The target was adenosylmethionine decarboxylase from an actinomycete, possibly a single domain of it, and the binder was a nanobody; residues in both are numbered sequentially along the chains shown.

Target sequence: MRLYAMDAWVRRPAVLTDVGTLRTSMYAAAEAGGATVVGEEFFVFPNGAVTGVLVLAQSHLSIHTWPELSLANVDLLSYGELRGDVVLRVLEERLDVERMNVTCIERAVG
Starting nanobody: DVQLQASGGGSVQAGGSLRLSCVASQNVSSMDFIGWYRQVPGSQRERVALIVDDFIDYAGSVEGRFTISRDNAKNSIYLQMNNLKPEDSAVYYCRAFFGRDYWGQGTQVTVSS

Every structure and every outcome described here was computed, and none was measured in an assay.

In the first round the substitution was R95->Y, in CDR3. The likely effect of R95->Y was that binding would get much weaker. In the starting nanobody, R95 formed a salt bridge with the target's E31. With tyrosine there, the model found no placement against the target that it could trust, so no new contact can be described. A plausible reason is charge: tyrosine is neutral and cannot pair with an acid as arginine does. The starting nanobody remained the working design.

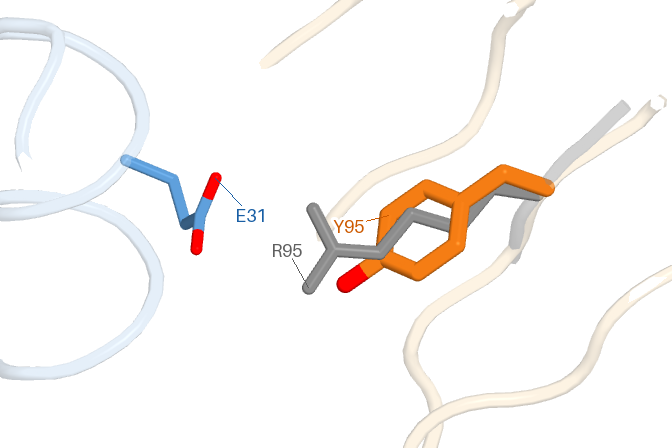
R95->Y, with the old side chain in gray, the new one in orange and the target's E31 in blue, the variant laid onto the earlier design's pose. Throughout, dashed lines are the polar contacts of just the one model drawn; some don't hold up in repeat predictions, and the text doesn't count them.

The second round tested D54->G, in CDR2. The predicted binding call for D54->G against the target was a gain. Neither the aspartate nor the glycine had a steady contact with the target, so the contacts at this position do not explain the result. The one difference elsewhere was that the binder's F33 now also lay against the target's Y27. The substitution removed both a negative charge and a side chain, and this round could not tell which mattered. G54 became part of the working design.

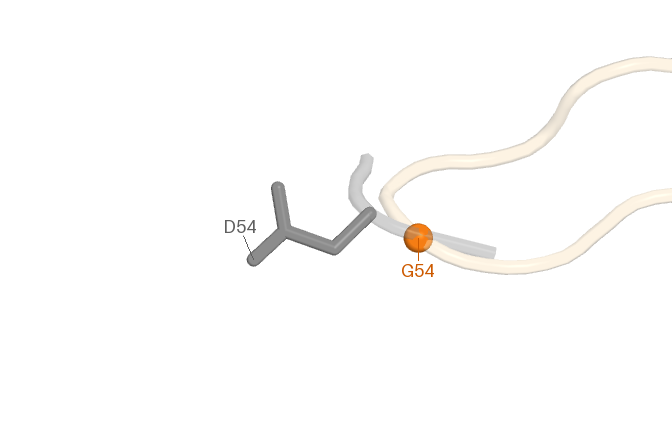
D54->G, with no target residue close enough to be drawn.

Next came D53->Y, one position earlier in CDR2. With the working design as the baseline, D53->Y was predicted to lower affinity for the target by a large margin. D53 had formed a salt bridge with the target's R94, whereas the tyrosine variant gave no reliable pose. The loss probably reflects the missing negative charge, since a neutral ring cannot form a salt bridge with arginine. D53 was kept.

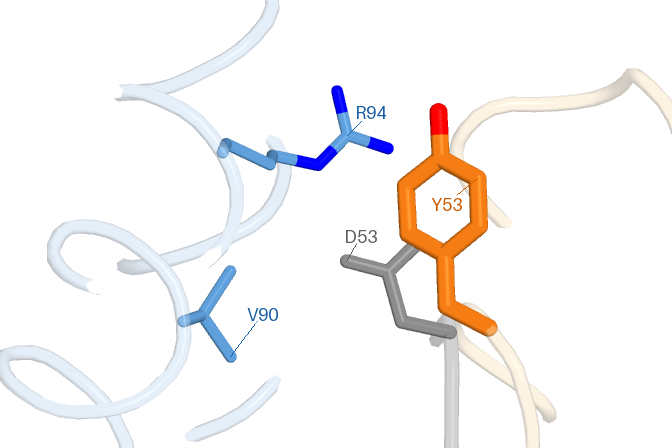
D53->Y beside the target's V90 and R94, the variant laid onto the earlier design's pose.

Round four returned to position 54 with G54->S. Our model estimated that G54->S diminished binding. The serine made only marginal contact with the target's E93, while the binder's R47, in the framework, lost its salt bridge with E31 and its side-chain hydrogen bond to the backbone of A35. Serine is uncharged, so charge alone does not account for the results at this position; having no side chain at all may be what suited it. The working design kept G54.

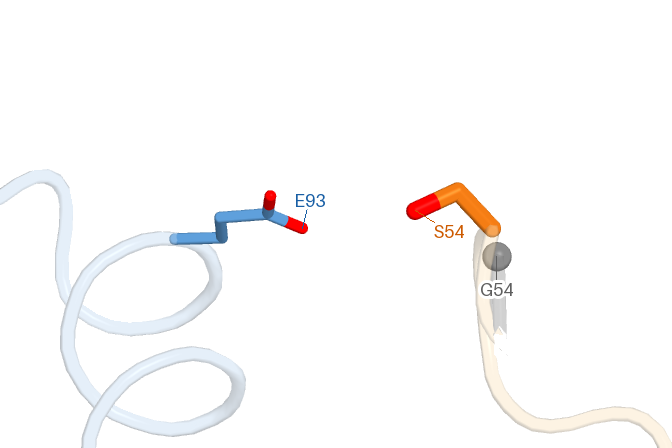
G54->S beside the target's E93.

The fifth round placed a long side chain in CDR3 with G99->R. G99->R: a much worse binder, by prediction. The backbone of residue 99 still hydrogen-bonded to the target's R23, so that contact was not what failed. What disappeared was the hydrogen bond from the R47 side chain to the backbone of the target's A35. Arginine adds bulk and positive charge close to the target's own R23, and crowding or repulsion there may have contributed. G99 stayed.

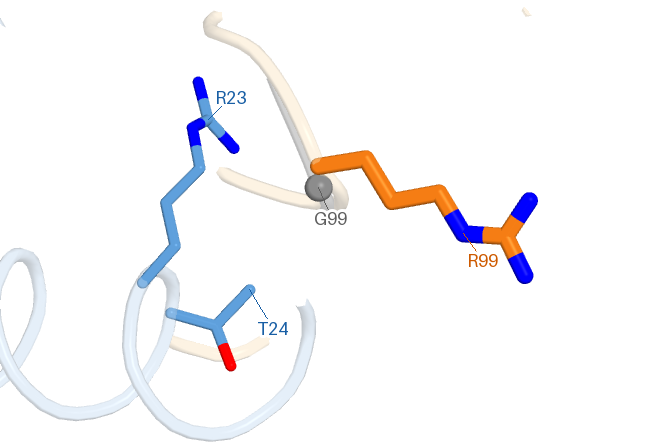
G99->R beside the target's R23 and T24.

Round six combined F33->Y/F97->I/G99->Y, the first in CDR1 and the others in CDR3. The likely effect of F33->Y/F97->I/G99->Y was that binding would get much weaker. In the working design, F33 rested against the target's Y27, A28 and E31, F97 against Y27, and the G99 backbone hydrogen-bonded to R23. The triple variant had no dependable pose. It replaced one aromatic ring with an aliphatic chain, added a hydroxyl to another and put bulk on a glycine, and the round cannot say which change did the harm. None was retained.

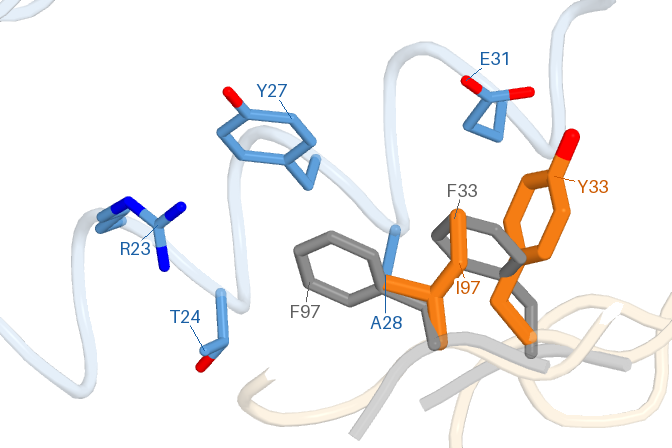
F33->Y and F97->I beside the target's R23, T24, Y27, A28 and E31, the variant laid onto the earlier design's pose.

A single CDR2 substitution followed, L50->Y. The predicted binding call for L50->Y against the target was a large loss. L50 had lain against the target's E31, and with tyrosine the model no longer gave a trustworthy arrangement. Size offers a reasonable explanation, because tyrosine is considerably larger than leucine and may not have fitted the space beside E31. L50 remained in the working design.

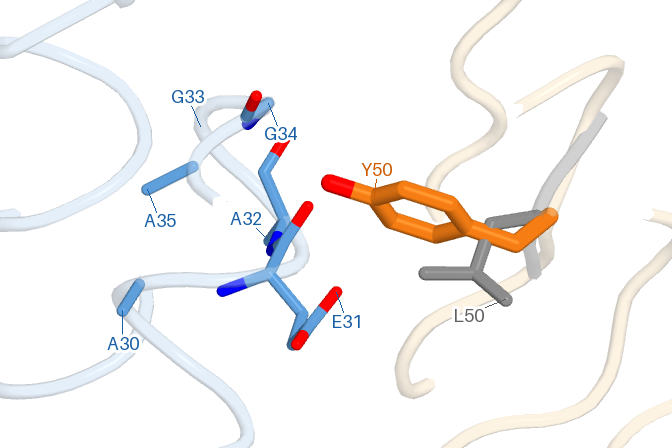
L50->Y beside the target's A30, E31, A32, G33, G34 and A35, the variant laid onto the earlier design's pose.

Round eight tested F33->Y/L50->F/F55->P, one substitution in CDR1 and two in CDR2. With the working design as the baseline, F33->Y/L50->F/F55->P was predicted to lower affinity for the target greatly. F33 covered the target's Y27, A28 and E31, L50 touched E31, and F55 sat against V86, R89 and V90. No confident placement emerged for the variant. Proline is smaller than phenylalanine and has no aromatic ring, so contact around V86 and V90 may have suffered, but the three effects cannot be separated. The working design was unchanged.

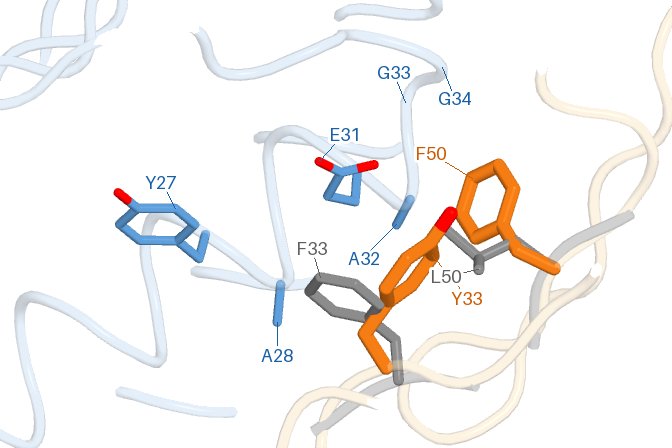
F33->Y and L50->F beside the target's Y27, A28, E31, A32, G33 and G34, the variant laid onto the earlier design's pose.

The ninth round tried I56->T, also in CDR2. Our model estimated that I56->T diminished binding. Isoleucine had only grazed the target's R83, and threonine had no steady contact at all. Threonine is smaller and more polar, so a little nonpolar contact may have been lost, though so slight a touch hardly explains the result. I56 was kept.

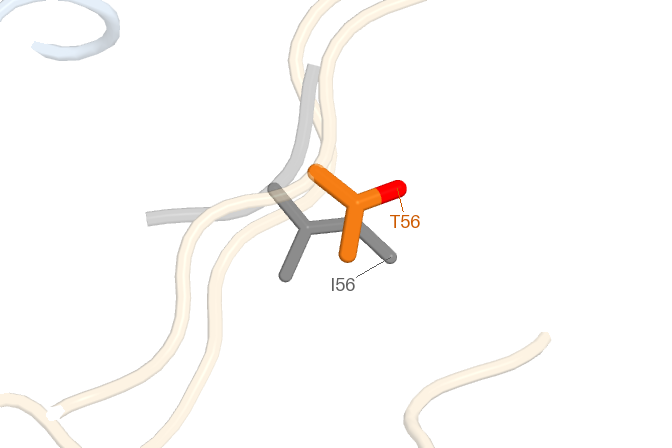
I56->T, with no target residue close enough to be drawn.

In round ten the CDR1 substitution was F33->P. F33->P: a much worse binder, by prediction. F33 had been in contact with the target's Y27, A28 and E31, and the proline variant yielded no pose worth reading. Proline lacks the broad aromatic ring that phenylalanine offered to Y27 and A28, which is a likely source of the loss. F33 stayed in place.

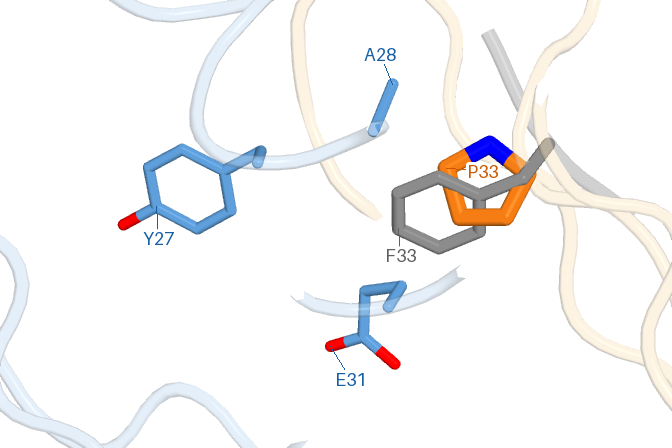
F33->P beside the target's Y27, A28 and E31, the variant laid onto the earlier design's pose.

The CDR3 substitution F97->N was tested next. The likely effect of F97->N was that binding would get much weaker. F97 had lain against the target's Y27; the asparagine variant had no confident pose in which to look for a replacement contact. Asparagine is small and polar, and would be expected to make a poorer partner for tyrosine's ring than phenylalanine does. The working design retained F97.

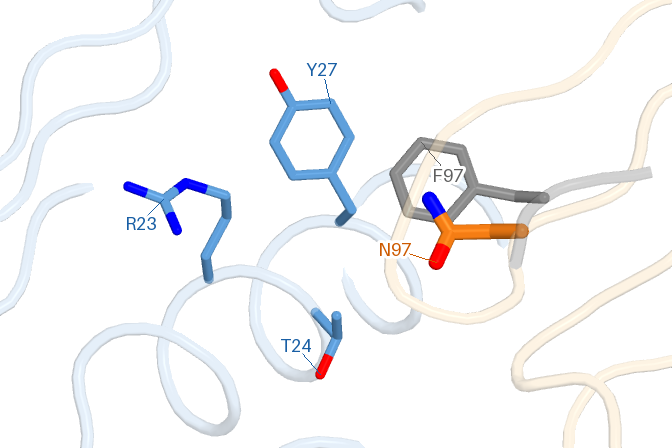
F97->N beside the target's R23, T24 and Y27.

Round twelve joined D53->F/D57->T in CDR2 with F97->Y in CDR3. The predicted binding call for D53->F/D57->T/F97->Y against the target was a large loss. D53 and D57 had formed salt bridges with the target's R94 and R83 respectively, and F97 had lain against Y27. The variant could not be placed with confidence. Two negative charges facing arginines were removed together, which may have weakened the interface, but the combination does not show how much each substitution mattered. All three original residues were kept.

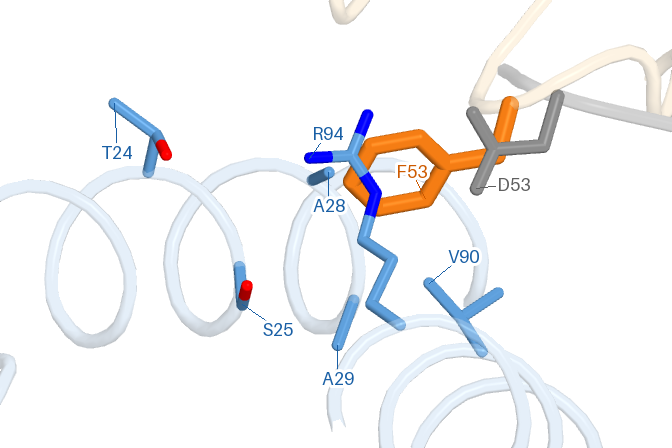
D53->F beside the target's T24, S25, A28, A29, V90 and R94, the variant laid onto the earlier design's pose.

Position 57 was then changed alone, with D57->N. With the working design as the baseline, D57->N was predicted to raise affinity for the target. The salt bridge with the target's R83 was gone, and the asparagine side chain instead hydrogen-bonded to the backbone of A32. The R47 side chain also exchanged a hydrogen bond to the backbone of E31 for one to the backbone of G34. A neutral amide can hydrogen-bond without bringing a negative charge near the acidic E31, which may be why it did better here. N57 entered the working design.

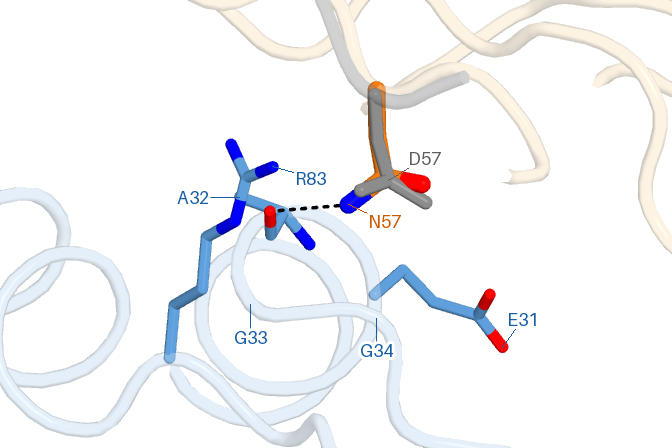
D57->N beside the target's E31, A32, G33, G34 and R83.

Round fourteen combined L50->A/F55->Y in CDR2 with R95->K in CDR3. Our model estimated that L50->A/F55->Y/R95->K boosted binding. A50 still touched the target's E31 despite its smaller side chain. Y55 kept the contacts with V86, R89 and V90 and added E93, including a hydrogen bond. K95, by contrast, had no steady contact where R95 had formed a salt bridge with E31, and the binder's D32 no longer lay against T24. The new tyrosine hydroxyl may have helped by adding polarity beside E93, but the substitutions were not tested separately. The working design took on all three.

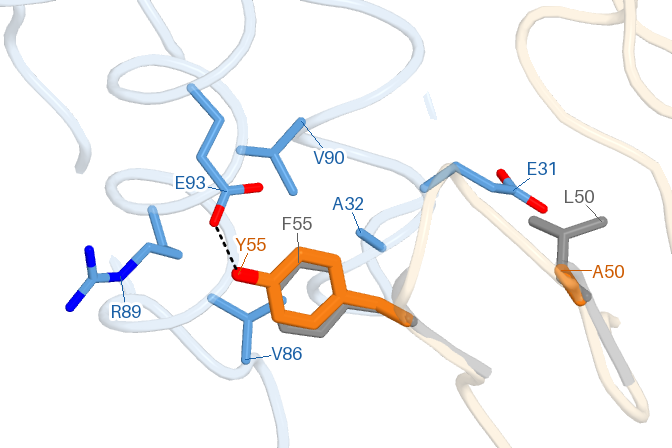
F55->Y and L50->A beside the target's E31, A32, V86, R89, V90 and E93.

Round fifteen revisited CDR2 with D53->R. D53->R: a much worse binder, by prediction. D53 had held its salt bridge with the target's R94, and the arginine variant gave no reliable pose. This substitution reversed the charge, setting one positive side chain towards another, so repulsion is a likely cause. D53 was retained.

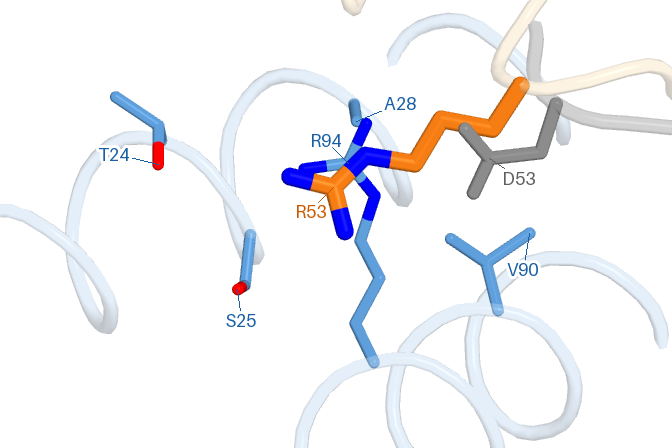
D53->R beside the target's T24, S25, A28, V90 and R94, the variant laid onto the earlier design's pose.

Round sixteen tested A50->N/Y55->Q in CDR2 with G99->Q in CDR3. The likely effect of A50->N/Y55->Q/G99->Q was that binding would get much weaker. A50 had touched the target's E31, Y55 had covered V86, R89, V90 and E93 with a hydrogen bond to E93, and the G99 backbone had bonded to R23. No trustworthy pose was found for the variant. Glutamine has no aromatic ring to cover V86 and V90, which may have contributed, but the three changes cannot be told apart. None was adopted.

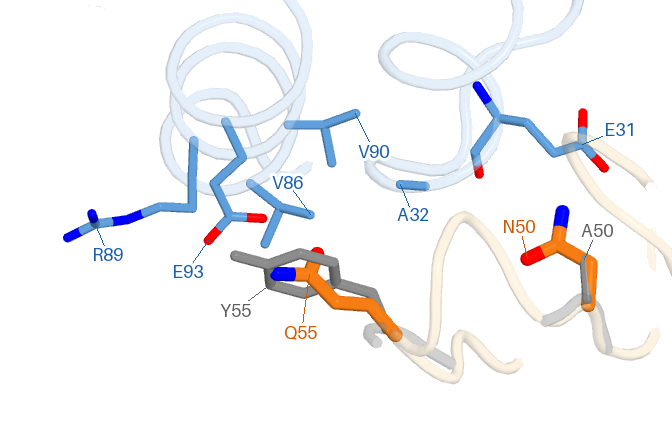
Y55->Q and A50->N beside the target's E31, A32, V86, R89, V90 and E93, the variant laid onto the earlier design's pose.

The best design overall was therefore the one reached in round fourteen, carrying L50->A, D54->G, F55->Y, D57->N and R95->K. It was predicted to bind far better than the starting nanobody, with a confidently modelled interface.

Final design: DVQLQASGGGSVQAGGSLRLSCVASQNVSSMDFIGWYRQVPGSQRERVAAIVDGYINYAGSVEGRFTISRDNAKNSIYLQMNNLKPEDSAVYYCKAFFGRDYWGQGTQVTVSS

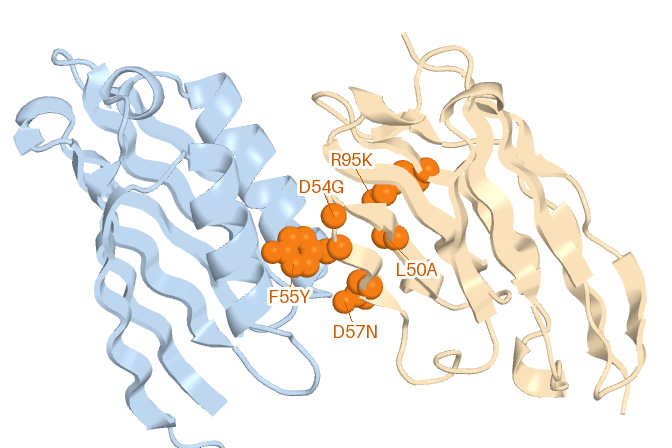
The whole final complex, with the target in pale blue, the binder in pale orange and the side chains that differ from the start as orange spheres.

The predictions favor a binder that meets this target with a few well-placed charges around an aromatic core. Acidic side chains suit the target's R94: D53 and D32 both pair with it, and each replacement of D53 fared much worse, two of them tested alone. A basic residue at 47 suits E31 and the nearby backbone of G34 and A35, although that position was never varied.

Aromatic residues are favored against the target's Y27 and its neighbors. Phenylalanine is the best choice seen at 33 and 97; proline at 33 and asparagine at 97 each failed alone, while tyrosine at either position was tried only within losing combinations. At 55, tyrosine reaches V86, R89, V90 and E93, but its benefit came alongside other changes.

Small residues matter where space seems short. Glycine is favored at 54 over both aspartate and serine, and at 99 over arginine, with the backbone of G99 bonding to R23. At 50, tyrosine was predicted to be harmful, whereas alanine belonged to a successful combination. Asparagine at 57, bonding to the backbone of A32, is preferred to aspartate, and isoleucine at 56 to threonine. At 95, lysine was accepted within a winning combination and tyrosine was not accepted alone, which hints that positive charge is useful there.

The changes to avoid are removing or reversing the charge at 53, giving up the aromatic rings at 33 and 97, and adding bulk at 50 or 99.